# Reading a Minibinder Interface on a DUF4795 Protein

The surface this binder covers is made of helices, where aromatic and aliphatic side chains lie among polar and charged ones. It belongs to a DUF4795 domain-containing protein from perching birds (Passeriformes). The binder is a 64-residue miniprotein with three helices.

Target sequence: MGEQQERRNAMLEELVSQTADQLNEQDQELRQHMEAKFMQIHKDYEKLSFAAGILQKDSQQKQKEITTLFQSLEKLQKEKANEQDVMAAMDTKADKAALGSKVDYSQFEENMEEVDEKMQELQSQISGQEEHWNKMQRQFSDAIEDKLDRLELKVFRKHLEDSWSRNMEELENRLLRESAAGIKK

Starting binder sequence: SEPVERTMKLAEKLLKDDPEKLQRARNLAAGAERTDNEYVAWLHLYAMAMLMIEYEKEREAANS

All structures and outcomes here come from a model that predicts protein structure, and none has been tested experimentally. Each design applies changes chosen by a script to the parent, the best design so far. Changes are carried forward only when a design improves on its parent.

## N37Y

What happens when the binder's loop residue Asn37 becomes a tyrosine?

Prediction: N37Y is a far poorer predicted binder. Asn37 hydrogen-bonds to target Glu145, whereas the variant cannot be placed reliably on the target. The loop may need a small polar side chain, though there are no trustworthy new contacts to confirm this.

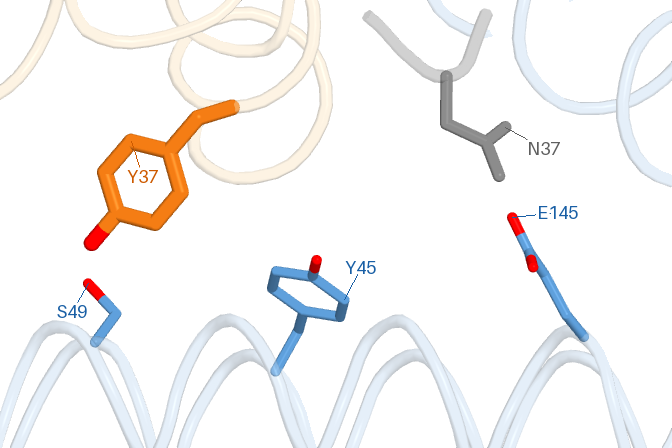
N37Y laid onto the parent's pose, with the old side chain gray, the new one orange, and target Tyr45, Ser49 and Glu145 blue. In every panel, a dashed line is a polar contact in that particular model; the text goes by what most predictions agree on, which may be fewer bonds.

## L14A

How does the binder respond when Leu14, in its first helix, shrinks to alanine?

Prediction: The predicted effect of L14A is negative. Leucine rests against target Leu171, while alanine finds no lasting partner. Binder Leu10 picks up target Leu175, but that apparently does not replace the lost hydrophobic contact.

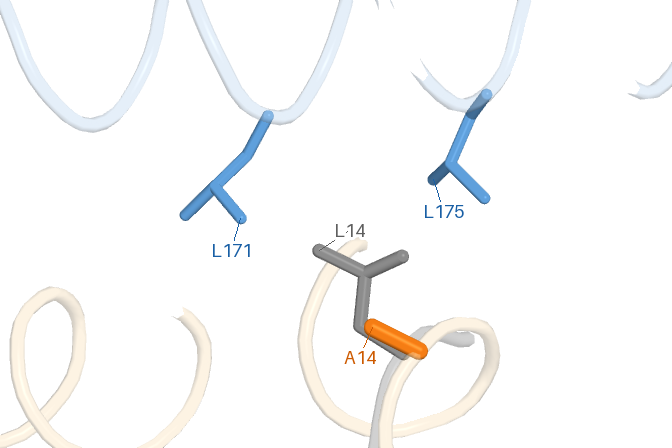
L14A beside target Leu171 and Leu175.

## E56V

What follows from replacing Glu56, in the binder's third helix, with valine?

Prediction: E56V is predicted to be tolerated, with no gain. Glutamate forms a salt bridge with target Arg174 but also lies near the negative target Glu178. Valine still touches Arg174 and removes both attraction and repulsion, which may cancel out.

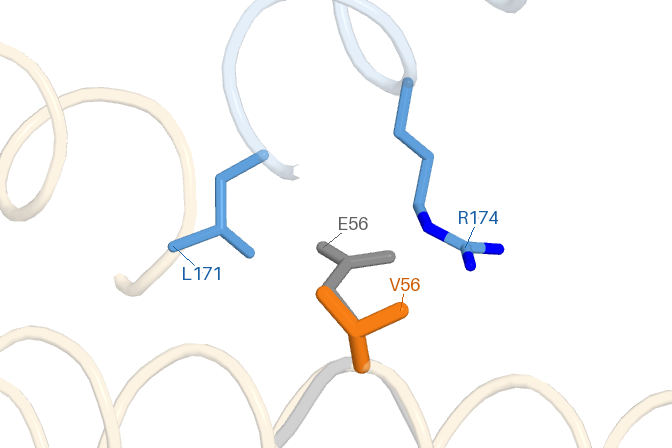
E56V with target Leu171 and Arg174, the parent laid onto the new pose.

## R24T/Y46I

What if binder Arg24 in the second helix becomes threonine, and Tyr46 in the third becomes isoleucine?

Prediction: R24T/Y46I is a poorer predicted binder. Arg24 hydrogen-bonds to target Ser49 and leans on Phe50, and threonine keeps neither contact. Tyr46 meets target His42, Leu160 and Ser163, whereas isoleucine meets Leu160 and Trp164. Both changes shorten a side chain's reach, and either could be responsible.

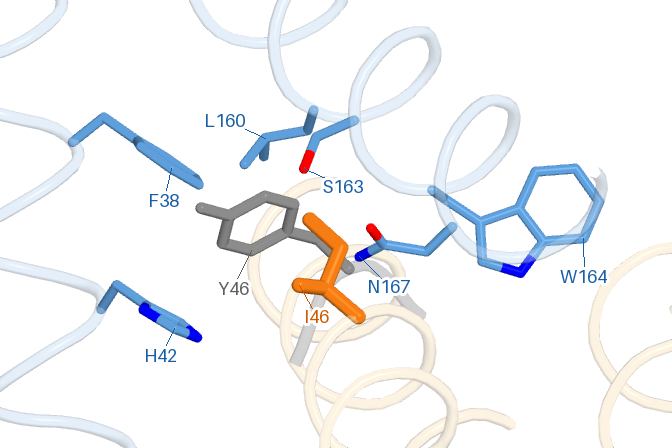
Y46I among target His42, Leu160, Ser163 and Trp164.

## L28M/N37I

How does the binder fare with methionine for Leu28 in its second helix and isoleucine for Asn37?

Prediction: L28M/N37I is predicted to be severely damaging. In the parent, Leu28 touches target Tyr45 and Ser49, and Asn37 bonds to target Glu145. The variant has no dependable binding arrangement. An isoleucine side chain cannot make that hydrogen bond, a plausible cause, although the methionine may contribute.

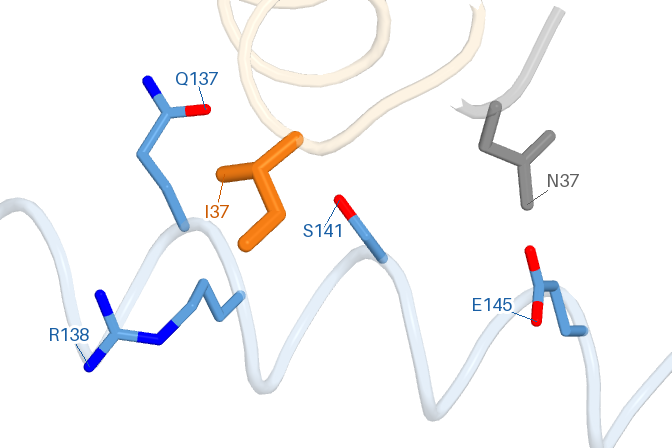
N37I laid onto the parent's pose, near target Gln137, Ser141 and Glu145.

## N37F/E56V

What comes of pairing phenylalanine at binder position 37 with valine at 56?

Prediction: The predicted effect of N37F/E56V is strongly negative. The new side chains can form neither the hydrogen bond to target Glu145 nor the salt bridge to target Arg174, and the binder's placement is uncertain. Since E56V alone is tolerated, the evidence points to the replacement of Asn37.

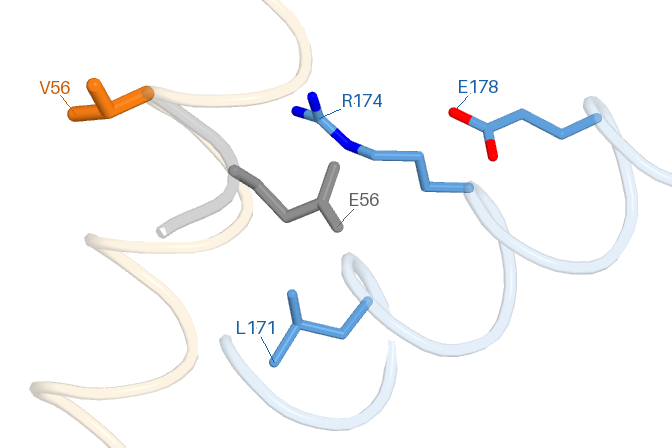
E56V laid onto the parent's pose, with target Leu171, Arg174 and Glu178.

## T7S

Does it matter if Thr7, in the binder's first helix, becomes serine?

Prediction: T7S has an essentially neutral predicted effect. Serine retains the hydroxyl group, the hydrogen bond to target Trp164 and the contact with target Met168. Threonine's extra methyl group seems dispensable.

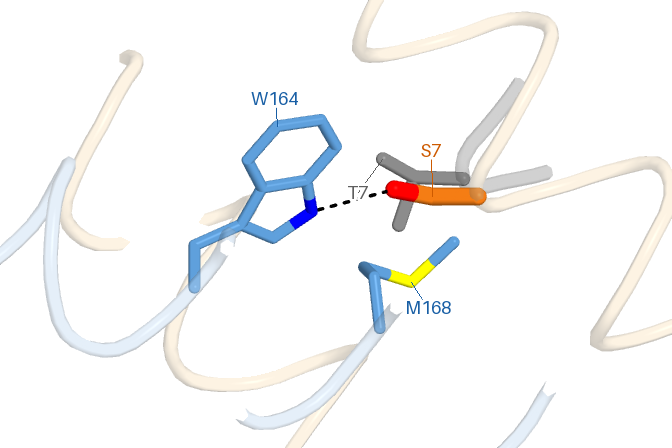
T7S next to target Trp164 and Met168.

## E60A

What does alanine do in place of Glu60, near the end of the binder's third helix?

Prediction: E60A leaves predicted binding about where it is. The salt bridge to target Arg174 disappears, and alanine makes no persistent contact. Charge pairs at an interface's edge often add little because water competes for them, which may apply here.

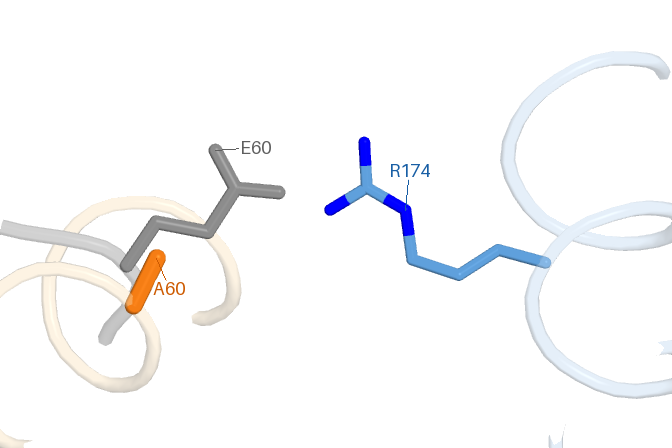
E60A with target Arg174.

## Q23H

How does histidine compare with Gln23 in the binder's second helix?

Prediction: Q23H is predicted to be tolerated, without advantage. Both side chains lie against target Gln56. Elsewhere, binder Asn37 gains a hydrogen bond to target Ser141 while binder His44 loses its hold on target Tyr45, so the shifts may balance.

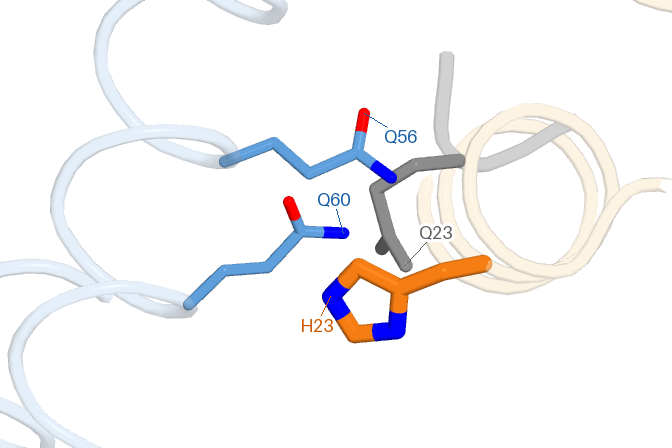
Q23H near target Gln56 and Gln60.

## Y39P/E60N

What happens with proline for Tyr39 and asparagine for Glu60, at opposite ends of the binder's third helix?

Prediction: Y39P/E60N is about as good a predicted binder as the parent. Proline keeps tyrosine's contacts with target Leu153 and Arg157, while Asn60 only grazes the former salt-bridge partner, target Arg174. Proline often fits in a helix's first turn, which may explain its acceptance.

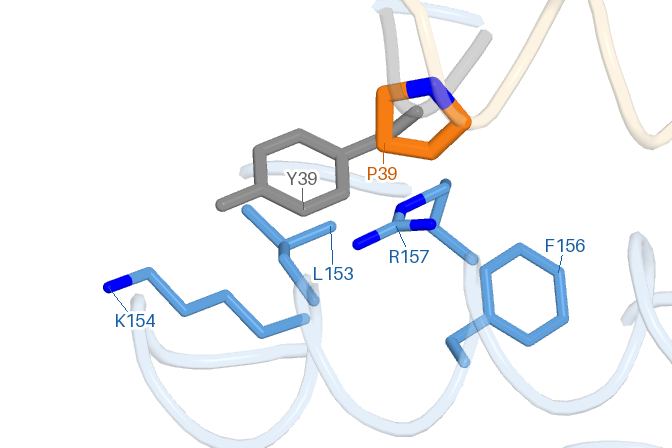
Y39P against target Leu153, Phe156 and Arg157.

## N27I

What if polar Asn27, in the binder's second helix, becomes isoleucine?

Prediction: N27I is predicted to be advantageous, and this design becomes the parent. Asparagine touches target Ala52, whereas isoleucine reaches target Leu55, Gln56 and Trp133. A nonpolar side chain probably suits the leucine and the indole ring better. Nearby, binder Glu20 gains contact with target Gln56, and binder Gln23 hydrogen-bonds to target Gln56 and Ser59, although binder Leu28 loses its contacts.

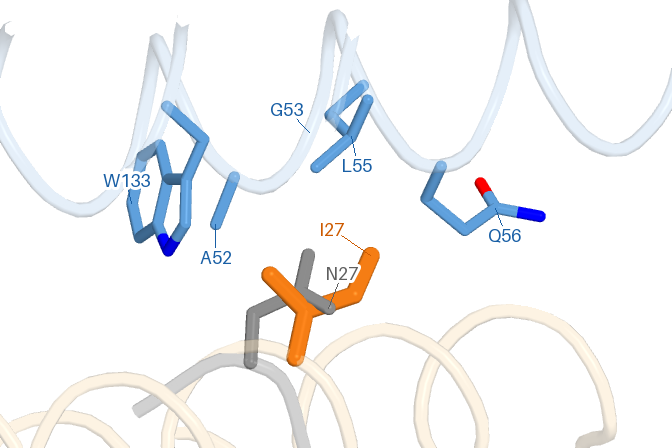
N27I with target Ala52, Leu55, Gln56 and Trp133.

## R24F/Y39D

How does this parent respond to phenylalanine for its Arg24 and aspartate for its Tyr39?

Prediction: R24F/Y39D is a much poorer predicted binder. Arg24 now lies along target Gly53 and Gln56, while phenylalanine meets target Tyr45 instead. Tyr39 now nestles among target Ile41, Ile144, Leu153, Phe156 and Leu160 and hydrogen-bonds to Asp44. Aspartate keeps only Leu153 of these, adding a salt bridge to target Arg157. Lost hydrophobic contact is a likely cost, but this design cannot separate the two changes.

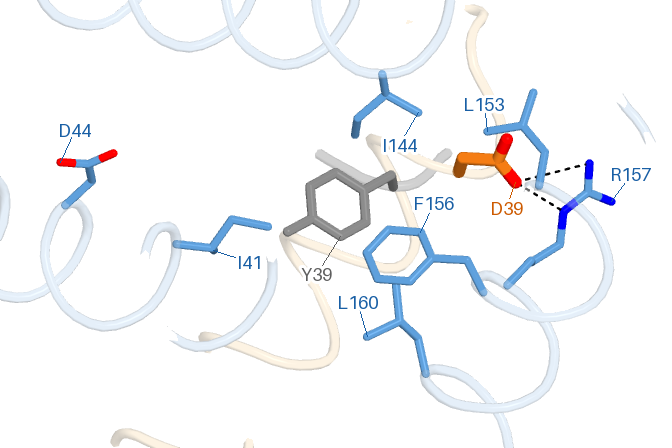
Y39D, from the double change, with target Ile41, Asp44, Leu153, Phe156 and Arg157.

## I53M

What does flexible methionine do in place of branched Ile53 in the binder's third helix?

Prediction: The predicted effect of I53M is negligible. Methionine preserves the contacts with target Asn167 and Leu171 and adds Glu170. Either hydrophobic side chain seems to serve, and touching more residues need not help.

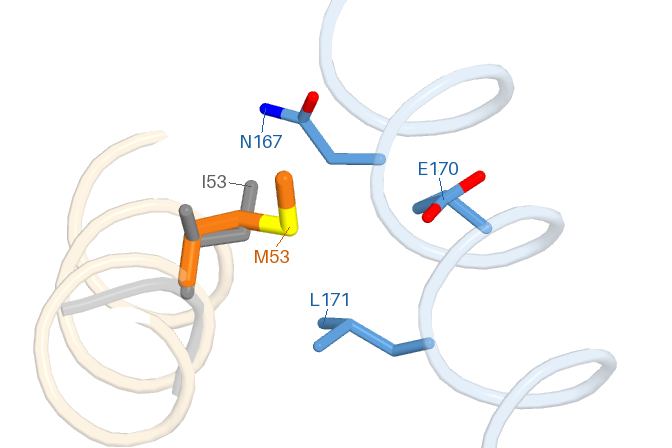
I53M beside target Asn167, Glu170 and Leu171.

## T7S/M50K

What if serine at binder position 7 comes with lysine for Met50 in the third helix?

Prediction: T7S/M50K is predicted to be tolerated, and the parent stays. Ser7 keeps the hydrogen bond to target Trp164 but loses target Met168. Lysine lies against target Tyr45 as methionine does, perhaps using the hydrocarbon part of its side chain.

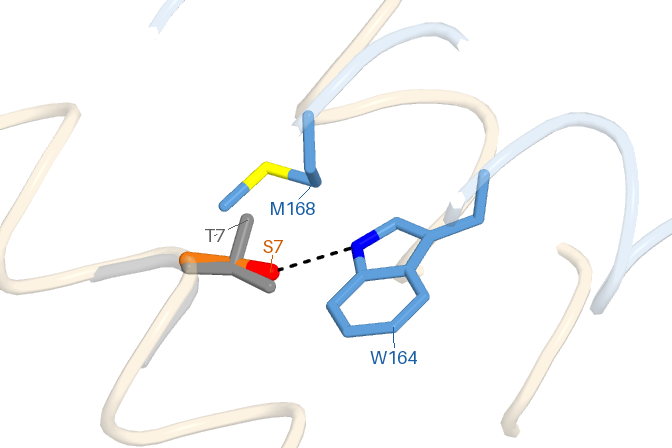
T7S, from the double change, with target Trp164 and Met168.

## Y39D

How does aspartate at binder position 39 fare on its own?

Prediction: Y39D is predicted to be damaging. Tyrosine's hydrophobic contacts and its bond to target Asp44 give way to a salt bridge with target Arg157. Since proline is tolerated in the earlier parent, the position seems to favor nonpolar contact more than tyrosine specifically. The loss is smaller than with R24F/Y39D, suggesting that R24F adds harm there.

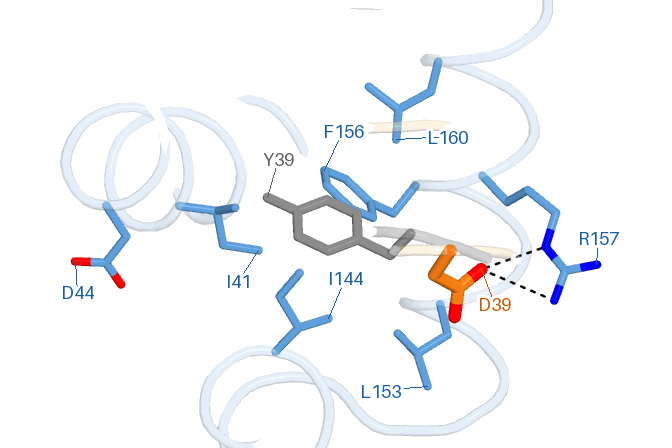
Y39D among target Ile41, Asp44, Ile144, Leu153, Phe156, Arg157 and Leu160.

## E20T

What follows when Glu20, early in the binder's second helix, becomes threonine?

Prediction: E20T is neither a better nor a poorer predicted binder. Both residues touch target Gln56, a contact that apparently needs no negative charge.

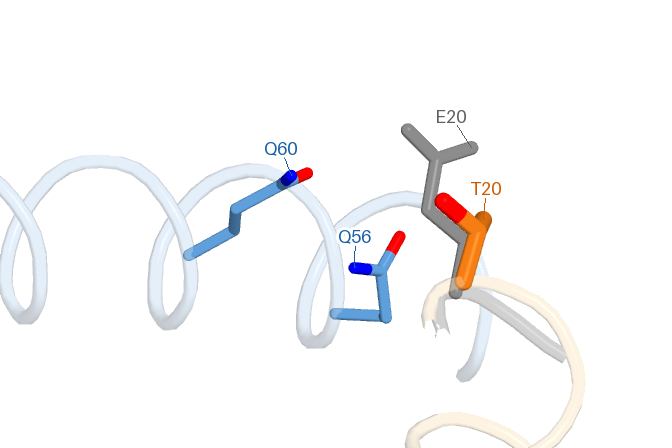
E20T near target Gln56 and Gln60.

## R6E

What does reversing a charge do, with glutamate for Arg6 in the binder's first helix?

Prediction: R6E has a roughly neutral predicted effect. A salt bridge with target Glu172 turns into a close approach of like charges, yet contacts with target Trp164 and Met168 persist. Those may matter more, though the contacts do not explain why the repulsion costs so little.

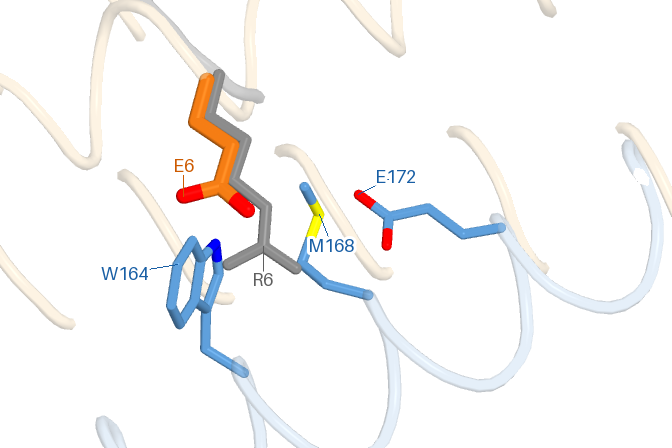
R6E with target Trp164, Met168 and Glu172.

## I27F/G31S

What happens when Ile27 becomes phenylalanine and Gly31, a turn further along the binder's second helix, becomes serine?

Prediction: I27F/G31S is a better predicted binder, and both changes are kept. Phenylalanine retains target Gln56 and Trp133 and trades Leu55 for Ala52. Glycine only brushes target Trp133 and Gln137, whereas serine sits against Trp133 and hydrogen-bonds to it. Binder His44 also regains its bond to target Tyr45, while binder Glu20 and Gln23 release target Gln56. An aromatic ring and a hydroxyl plausibly complement the tryptophan, but neither change can be credited alone.

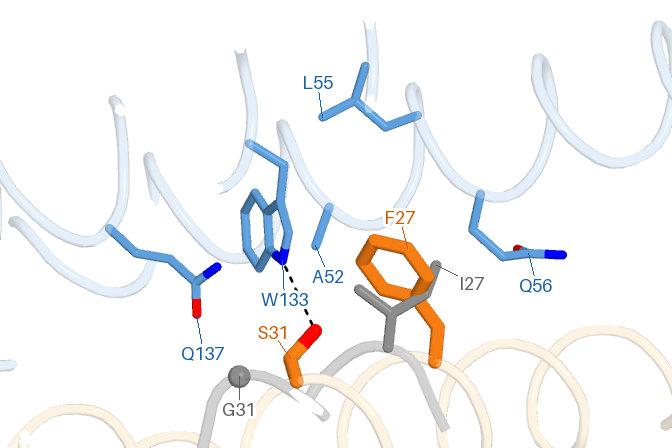
I27F/G31S with target Ala52, Leu55, Gln56, Trp133 and Gln137.

## The final design: N27F/G31S

The best design overall carries N27F/G31S relative to the start, reached by way of N27I. It is a far better predicted binder than the starting design, and its interface is modelled with confidence.

Final binder sequence: SEPVERTMKLAEKLLKDDPEKLQRARFLAASAERTDNEYVAWLHLYAMAMLMIEYEKEREAANS

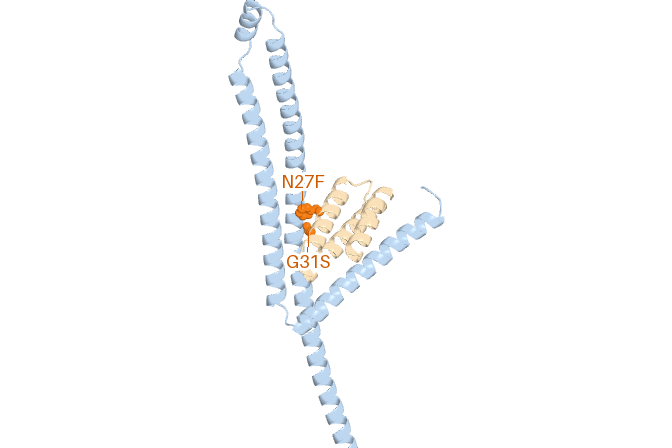
The final complex, with the target pale blue, the binder pale orange and the N27F/G31S side chains as orange spheres.

## What this target wants from a binder

The predictions favor a hydrophobic side chain at binder position 27, against target Trp133, with the best result from phenylalanine there together with serine at 31. They also favor keeping binder Asn37 for its hydrogen bond to target Glu145, leucine at binder position 14 to reach target Leu171, and a side chain with nonpolar surface at binder position 39, beside target Leu153.

In the final model, binder Trp42 and Leu43 cover target Tyr45, Phe140, Leu160 and Trp164, and binder His44 bonds to target Tyr45 and Gln137. These look central, though no design tests them. Binder positions 6, 7, 20, 23, 50, 53, 56 and 60 accept the changes tried, and the salt bridges from 6, 56 and 60 each appear dispensable.

For the binder, the predictions argue against aromatic or hydrophobic replacements for Asn37, trimming Leu14 to alanine, and aspartate at 39. Its Arg24 and Tyr46 are also safest left alone, although that evidence comes only from paired changes.